# Nanobody design against a DUF982 domain-containing protein

The target was a DUF982 domain-containing protein from the Rhizobium/Agrobacterium group. Its site was mostly helical, with hydrophobic patches among charged residues and loops at the edges.

Target sequence: MTTSELKVAVRPLHVEIDGVGRYRQVFSVDDLAALLLGGGWPQSAKADPAFHRALATSLDAMELYIDPETAREAFVRAAHAAGMHVLPDDMAEMRKAG

Starting nanobody: EVQLVESGGGLVQAGGSLRLFCAASGFTFSSYAMAWLRQAPGKRREWVALITPDGDTYYADSVKDRFTISRDNAKNTVSLQMNSLKPEDTAIYFCARFDGGRPSLWGQGTQVTVSS

A model of the two together, with the target as the first chain:
Amino acid sequence: MTTSELKVAVRPLHVEIDGVGRYRQVFSVDDLAALLLGGGWPQSAKADPAFHRALATSLDAMELYIDPETAREAFVRAAHAAGMHVLPDDMAEMRKAG
Amino acid sequence: EVQLVESGGGLVQAGGSLRLFCAASGFTFSSYAMAWLRQAPGKRREWVALITPDGDTYYADSVKDRFTISRDNAKNTVSLQMNSLKPEDTAIYFCARFDGGRPSLWGQGTQVTVSS
């Protein structure tokens, strides 16, 4: 897949961006970028270098310059820096805390 | 009519500077993230710089510290100041409006050619 018209899939995740315990599902690098650029991302978290990295890798993955898993990993780090949980990634830690 | 029109491209020697402009019309410009992307012959399109509605800026590693994106919401314009230009910056530069997470409205592009 070499064109920007085709969505580049990522290993699915749910991110806690709609409020405490309220998750939104992500299937593609387009979804990652939409959440990063959308109004729901905490404004104070956009200054964190993790945010820039997540956005940059999502845009690169969209054009197939990098593996979408790299964008997914950067996104999870940005979500954590913003105080949001990600499923399934955080399930083991959440069970230990629970 | 919704459109983006780029200008300011041209031929410049390596090490030189150039400023690109993008004029937007037909939509609520201040509400959208805007970006510059570029495409060299035989290569895939790549993002260069992005600016959010609130004025936060982001850059591809290849241009960081050399290029500066800015916007003027009163004039509906996006600019790209390009310093320390290199031959590998040679490309058609496009202004784009982001809809959600992807660039979906484009200008016609403006050619930048950097000679050694």
């Amino acid at each position: 897949m070499t064109t920007s018209e085709l969505k580049v899939a990522v290993r699915p995740l749910h991110v806690e961006i709609d409020g405490v315990g309220r998750y939104r599902q992500v299937f593609s690098v387009d979804d990652l970028a939409a959440l990063l650029l959308g109004g729901g991302w905490p404004q104070s978290a956009k200054a964190d270098p993790a945010f820039h990295r997540a956005l940059a890798t999502s845009l690169d993955a969209m054009e197939l310059y990098i593996d979408p898993e790299t964008a997914r990993e950067a996104f999870v780090r940005a979500a954590h820096a913003a105080g949001m949980h990600v499923l399934p990634d955080d399930m083991a830690e959440m069970r230990k805390a629970g | 009519e919704v459109q983006l029109v780029e200008s300011g491209g041209g031929l410049v020697q390596a090490g030189g500077s150039l400023r690109l402009f993008c004029a937007a019309s037909g939509f609520t410009f201040s509400s959208y993230a805007m970006a510059w992307l570029r495409q060299a012959p035989g290569k895939r399109r790549e993002w260069v710089a992005l600016i959010t509605p609130d004025g936060d800026t982001y850059y591809a590693d290849s241009v960081k510290d050399r290029f500066t994106i800015s916007r003027d919401n009163a004039k509906n314009t996006v600019s790209l100041q390009m310093n320390s230009l290199k031959p590998e910056d040679t490309a058609i530069y496009f202004c784009a409006r982001f809809d959600g997470g992807r660039p979906s409205l484009w200008g016609q592009g403006t050619q930048v050619t950097v000679s050694s």

All structures and binding effects here were model predictions, and experiments might disagree. Numbering runs sequentially along each chain, without an antibody scheme.

Initially, the binder's framework residues 44 to 47 lay along the target from Ala56 to Tyr65. CDR2 reached target Leu37, Phe51, His52 and Leu55, while CDR3 reached Asp30, Leu37 and Leu59. Each candidate was compared with the parent sequence, the best design at that point.

## 1. Positions 54 and 56

Under aspartate 54 to glutamate and aspartate 56 to asparagine, predicted affinity rose. In CDR2, Glu54 packed against target Gln43, which the shorter aspartate had only grazed, so reach may have helped. Asn56 remained marginal, and binder Tyr58 gained a hydrogen bond to the target's Lys46 backbone. Both edits were kept.

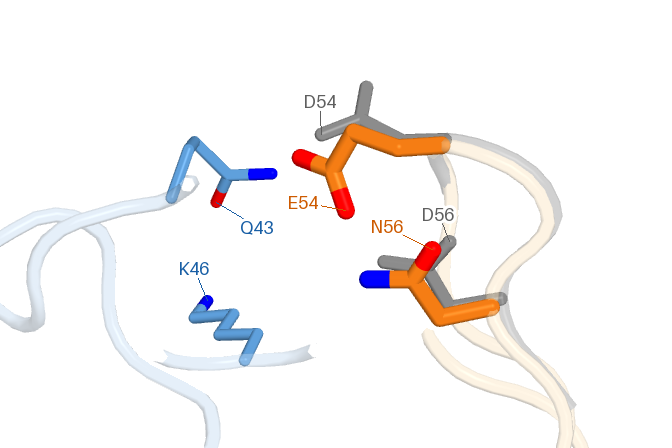
Aspartate 54 to glutamate and aspartate 56 to asparagine near Gln43 and Lys46, with old side chains gray, new ones orange and target residues blue. These views use one predicted model apiece and draw its polar contacts as dashes; the description keeps to bonds found in a majority of the models.

## 2. Positions 52 and 59

According to the model, threonine 52 to aspartate with tyrosine 59 to asparagine increased binding. Position 52 traded a faint contact with target Leu37 for one with Lys46, whose charge may have suited aspartate. Asn59 retained the backbone hydrogen bond to target His52, while binder Tyr58 lost its bond to Lys46. These contacts did not clearly explain the gain. Both edits were carried forward.

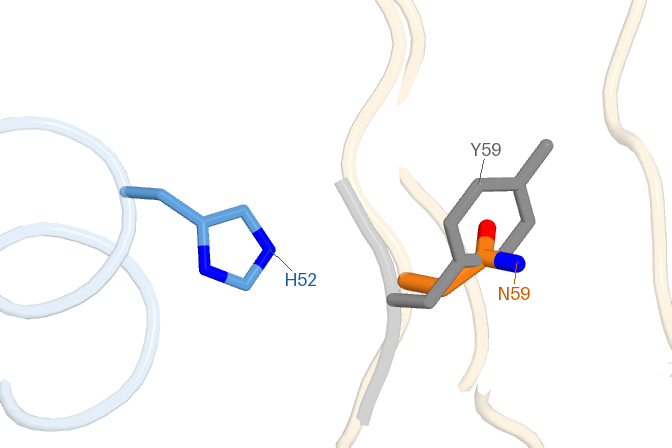
Tyrosine 59 to asparagine beside target His52.

## 3. Positions 101 and 102

For glycine 101 to phenylalanine with arginine 102 to histidine, the predicted change in binding was a large decrease. No reliable complex emerged. In the parent's CDR3, Gly101 skimmed target Asp30, Ala33, Ala34, Leu59 and Met62, while Arg102 formed a salt bridge with Asp30 and lay against Met62. Crowding and lost charge were both plausible causes.

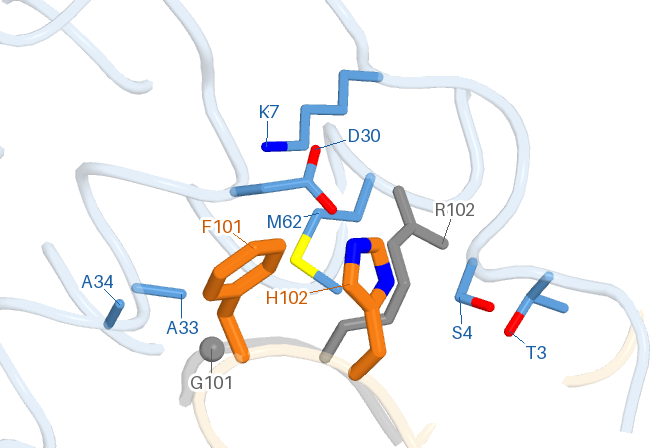
Glycine 101 to phenylalanine and arginine 102 to histidine near target Asp30, Ala33, Ala34 and Met62.

## 4. Positions 101 and 103

Glycine 101 to leucine with proline 103 to alanine was a large predicted loss for binding. The model could not place the binder confidently, even with Arg102 retained. Pro103 had only brushed target Met62, but losing its rigidity, or adding bulk at 101, could have disturbed CDR3.

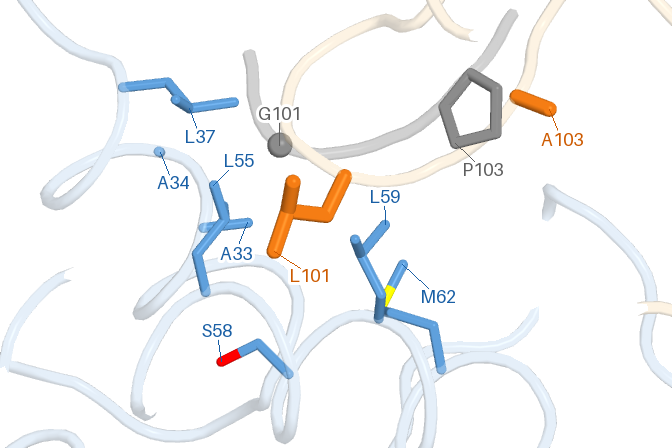
Glycine 101 to leucine and proline 103 to alanine near target Ala33, Ala34, Leu59 and Met62.

## 5. Positions 101 and 102

Under glycine 101 to aspartate and arginine 102 to threonine, predicted affinity fell sharply. The binding geometry became uncertain. The edits put a negative charge near target Asp30 and removed its positive partner, probably a poor combination.

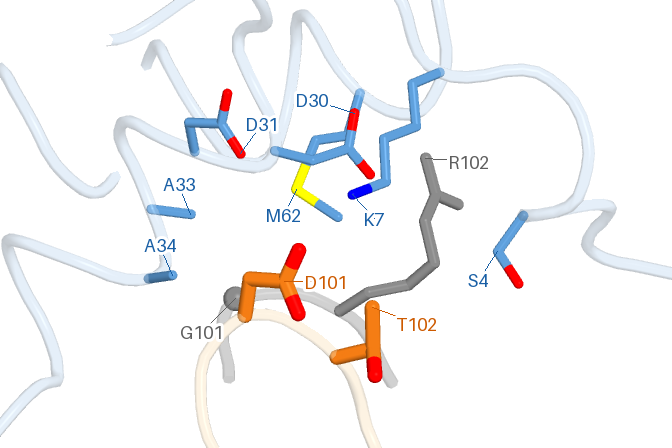
Glycine 101 to aspartate and arginine 102 to threonine near target Asp30, Ala34 and Met62.

## 6. Positions 58 and 98

In the model, tyrosine 58 to phenylalanine with phenylalanine 98 to histidine left binding about the same. Phe58 preserved the packing on target Phe51, His52 and Leu55, suggesting the hydroxyl was dispensable. The more polar His98 loosened contact with target Leu37 and Leu59 at no evident cost. The parent sequence stayed.

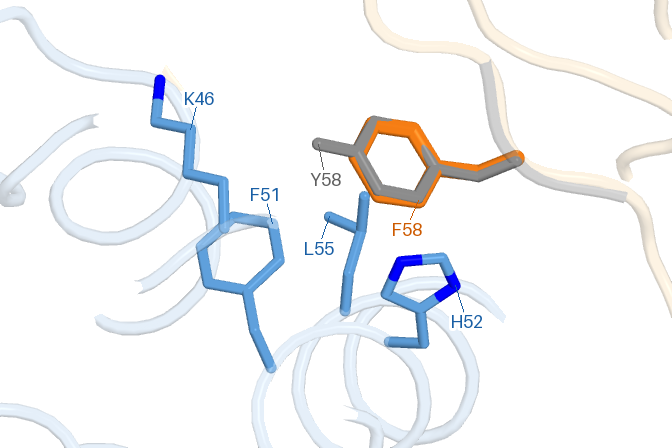
Tyrosine 58 to phenylalanine beside target Lys46, Phe51, His52 and Leu55.

## 7. Positions 55 and 58

For glycine 55 to serine with tyrosine 58 to phenylalanine, the predicted change in binding was negligible. Neither residue at 55 engaged the target steadily, and Phe58 again matched tyrosine's packing. A new hydrogen bond from binder Asn56 to target Gln43 brought no clear benefit, and neither edit was kept.

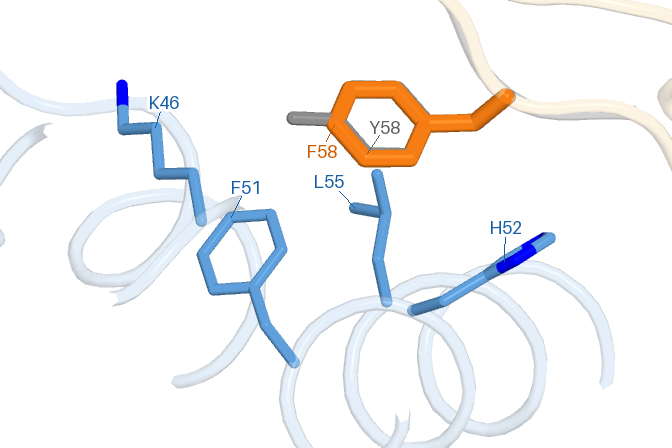
Tyrosine 58 to phenylalanine near target Phe51, His52 and Leu55.

## 8. Positions 54 and 56

Glutamate 54 to valine with asparagine 56 to tyrosine was a predicted loss for binding. Val54 largely gave up the packing on target Gln43. Tyr56 settled against target Lys46, and binder Arg102 gained a hydrogen bond to the target's Leu6 backbone, but these apparently did not compensate. This polar edge may have preferred glutamate.

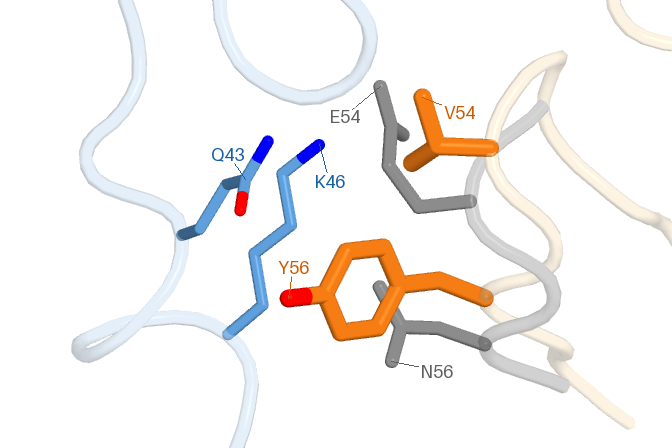
Glutamate 54 to valine and asparagine 56 to tyrosine near target Gln43 and Lys46.

## 9. Positions 58 and 102

Under tyrosine 58 to proline and arginine 102 to tyrosine, modelled affinity dropped steeply. Pro58 held target Leu55 but lost Phe51 and His52, while Tyr102 held Met62 but lost the Asp30 salt bridge. New contacts elsewhere, including a salt bridge from binder Glu54 to target Lys46, did not offset this.

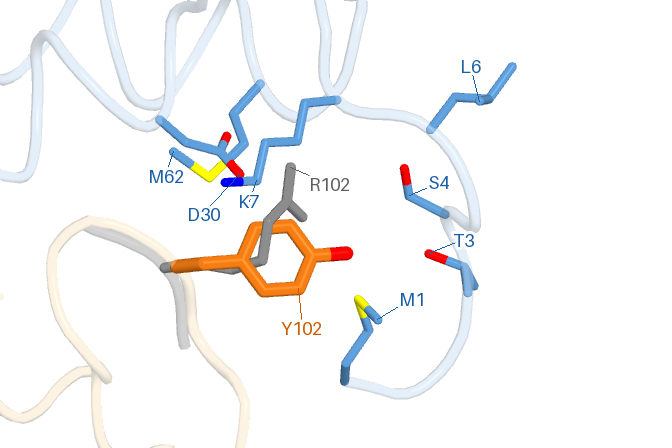
Arginine 102 to tyrosine near target Leu6, Asp30 and Met62.

## 10. Positions 50 and 101

According to the model, leucine 50 to lysine with glycine 101 to valine greatly decreased binding. No dependable arrangement was found. Lysine put a charge where Leu50 had met hydrophobic target Leu37, and valine added branching close to the target helix. Either could have been responsible.

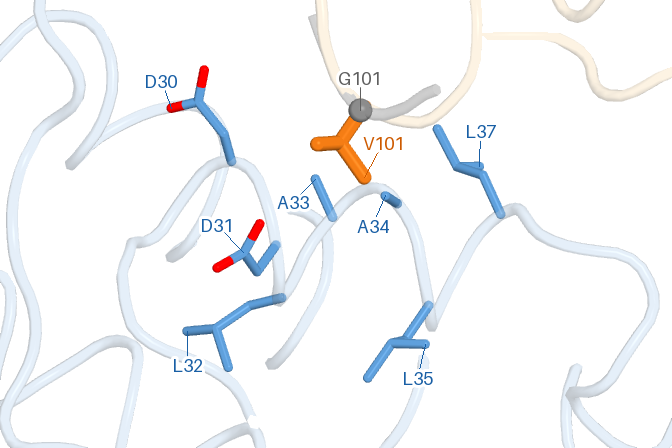
Glycine 101 to valine, laid onto the parent's pose, near target Asp30, Ala33 and Ala34.

## 11. Positions 98 and 101

For phenylalanine 98 to tyrosine with glycine 101 to tryptophan, the predicted change was a large decrease in binding. The binder's placement was again uncertain. Tyrosine added a hydroxyl near target Leu37 and Leu59, but tryptophan's bulk in glycine's narrow space seemed the likelier problem.

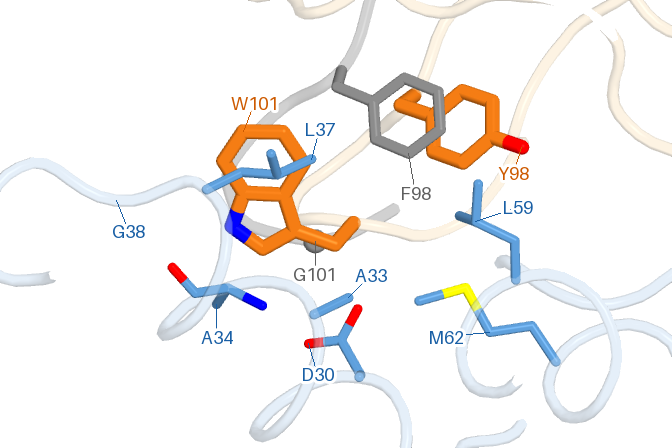
Phenylalanine 98 to tyrosine and glycine 101 to tryptophan near target Ala33, Ala34, Leu37 and Leu59.

## 12. Positions 53 and 104

Proline 53 to valine with serine 104 to tyrosine was a predicted gain for binding. Tyr104 in CDR3 reached target Glu5, where serine had made no lasting contact. Val53 stayed off the target, like the proline, but may have let CDR2 adjust: binder Glu54 gained a salt bridge to target Lys46, and binder Leu50 switched from target Leu37 to Leu55. Binder Arg45 also added packing on target Glu63. Both edits entered the parent sequence.

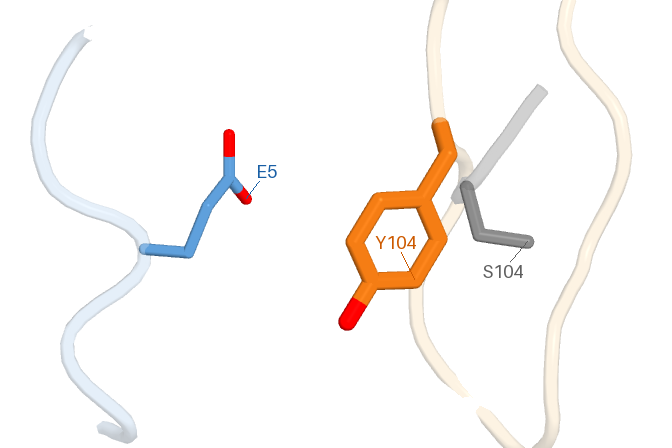
Serine 104 to tyrosine beside target Glu5.

## 13. Positions 52 and 102

Under aspartate 52 to glycine and arginine 102 to isoleucine, predicted affinity fell sharply. No trustworthy complex formed. Asp52 had only brushed target Leu37 and Lys46, whereas Arg102 had engaged Asp30, Met62 and the Leu6 backbone. Isoleucine could supply neither the charge nor the side-chain hydrogen bond, making it the likelier cause.

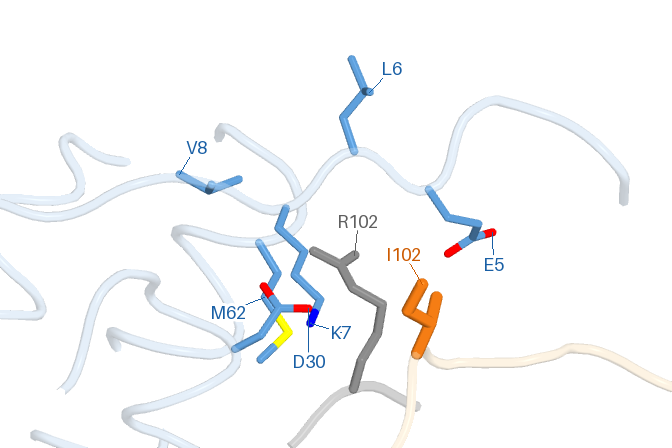
Arginine 102 to isoleucine, laid onto the parent's pose, near target Leu6, Asp30 and Met62.

## 14. Positions 58 and 98

In the model, tyrosine 58 to histidine with phenylalanine 98 to methionine left binding essentially unaffected. His58 kept the ring packing and added a hydrogen bond to target His52. Met98 held target Leu37 but lost Leu59, while binder Leu50 regained Leu37. The changes may have balanced, and the parent sequence stayed.

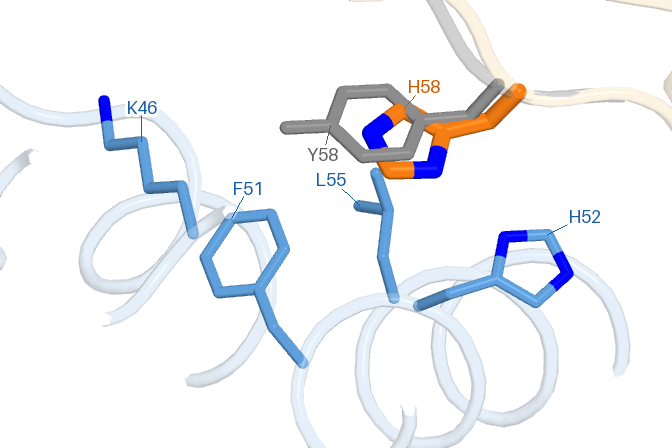
Tyrosine 58 to histidine beside target Phe51, His52 and Leu55.

## 15. Positions 101 and 104

For glycine 101 to serine with tyrosine 104 to leucine, the computed change in binding was a large decrease. Ser101 pressed against target Asp30, Ala33 and Ala34, while Leu104 lost Glu5. Binder Arg45 and Glu46 also lost packing on target Glu63 and Tyr65, respectively. Even a small side chain at 101 may have wedged the surfaces apart.

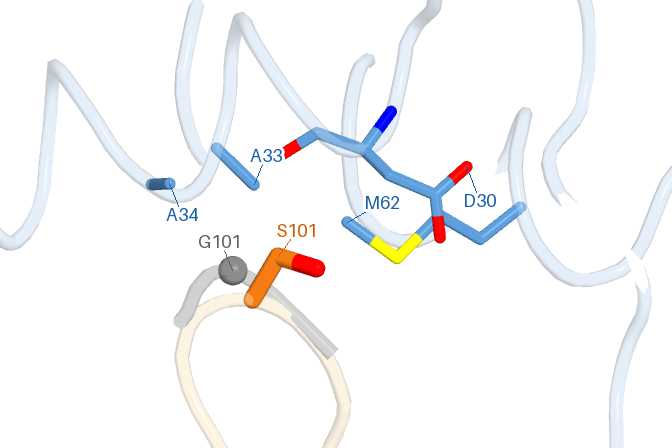
Glycine 101 to serine near target Asp30, Ala33, Ala34 and Met62.

## 16. Positions 58 and 102

Tyrosine 58 to aspartate with arginine 102 to methionine was a large predicted loss for binding. Asp58 hydrogen-bonded to target His52 but abandoned Phe51 and Leu55. Met102 touched target Asp30 without a salt bridge, suggesting length could not replace charge. A new salt bridge from binder Asp52 to target Lys46 did not rescue the candidate.

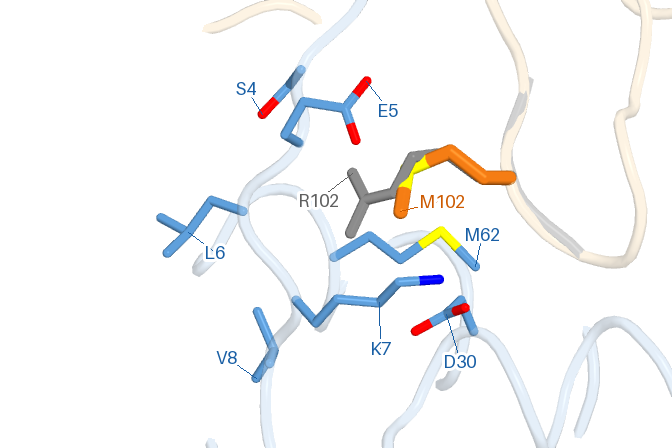
Arginine 102 to methionine near target Leu6, Asp30 and Met62.

## 17. Positions 101 and 102

Under glycine 101 to proline and arginine 102 to asparagine, predicted affinity dropped steeply. The binder shifted: Pro101 made a backbone hydrogen bond to target Lys7, which Asn102 only grazed, and the Asp30 salt bridge disappeared. A stiffer, less charged loop probably could not hold its original position.

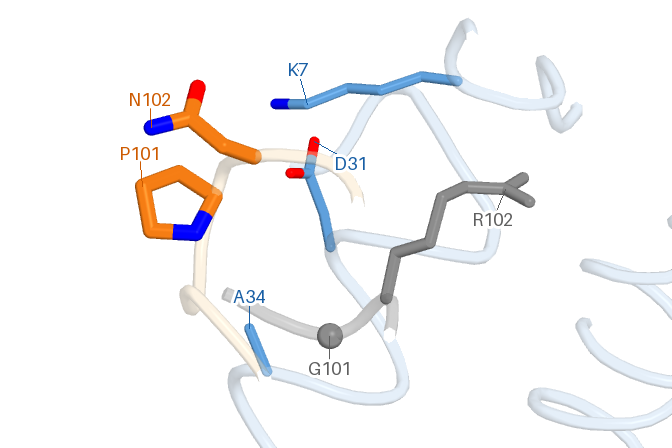
Glycine 101 to proline and arginine 102 to asparagine near target Lys7, Asp31 and Ala34, with the parent laid onto the new pose.

## 18. Positions 55 and 100

According to the model, glycine 55 to serine with glycine 100 to asparagine left binding about the same. Ser55 again stayed clear of the target. Asn100 skimmed target Asp30 and Ala34, where glycine had skimmed Ala34 and Leu37, so this position apparently had room. Binder Arg102 and Tyr104 added packing on target Asp30 and Thr3, respectively. Neither edit was kept.

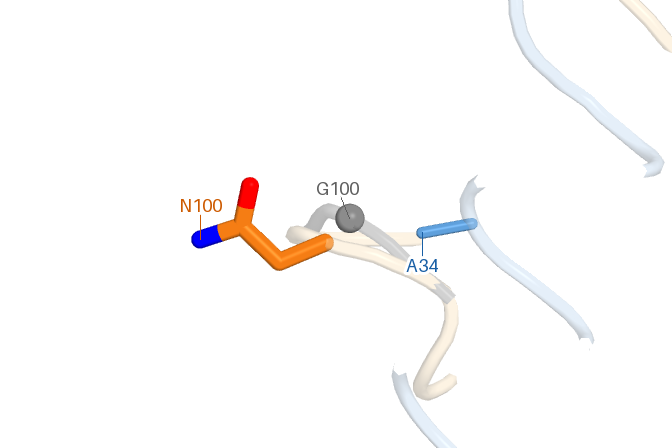
Glycine 100 to asparagine beside target Ala34.

## The resulting design

Candidate 12 was the best overall, with a confidently modelled interface and far better predicted binding than the start. It carried Asp52, Val53, Glu54, Asn56, Asn59 and Tyr104, introduced in pairs whose individual contributions remained unresolved.

Final sequence: EVQLVESGGGLVQAGGSLRLFCAASGFTFSSYAMAWLRQAPGKRREWVALIDVEGNTYNADSVKDRFTISRDNAKNTVSLQMNSLKPEDTAIYFCARFDGGRPYLWGQGTQVTVSS

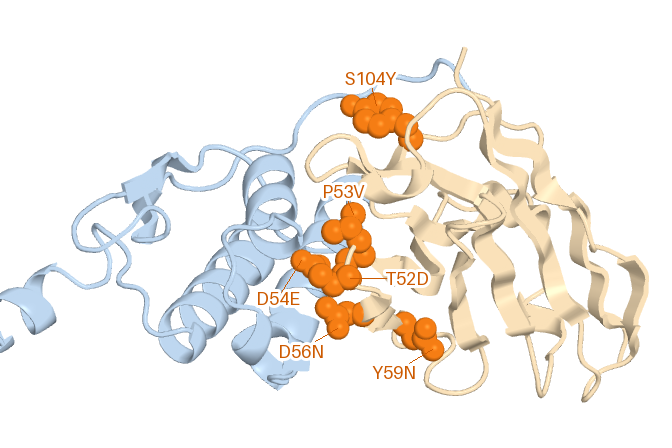
The final complex, with the target pale blue, the binder pale orange and side chains differing from the start as orange spheres.

## What the target wanted

The predictions favored glycine at binder position 101, close to the target helix, and arginine at 102, opposite target Asp30. Every candidate replacing either fared far worse, although each carried two edits.

The framework, never edited, supplied much of the interface. Binder Arg44, Arg45 and Glu46 engaged target Glu63 to Tyr65, while Trp47 covered target Ala56 and Leu59 and hydrogen-bonded to Asp60.

Binder position 58 suited an aromatic ring against target Phe51, His52 and Leu55. Leu50 and Phe98 covered the target's leucines, with histidine or methionine tolerated at 98. At the edges, the predictions favored binder Glu54 near target Lys46 and binder Tyr104 against target Glu5. They argued against any side chain at 101 or loss of charge at 102 and, less firmly, against lysine at 50, valine at 54 or a non-aromatic residue at 58.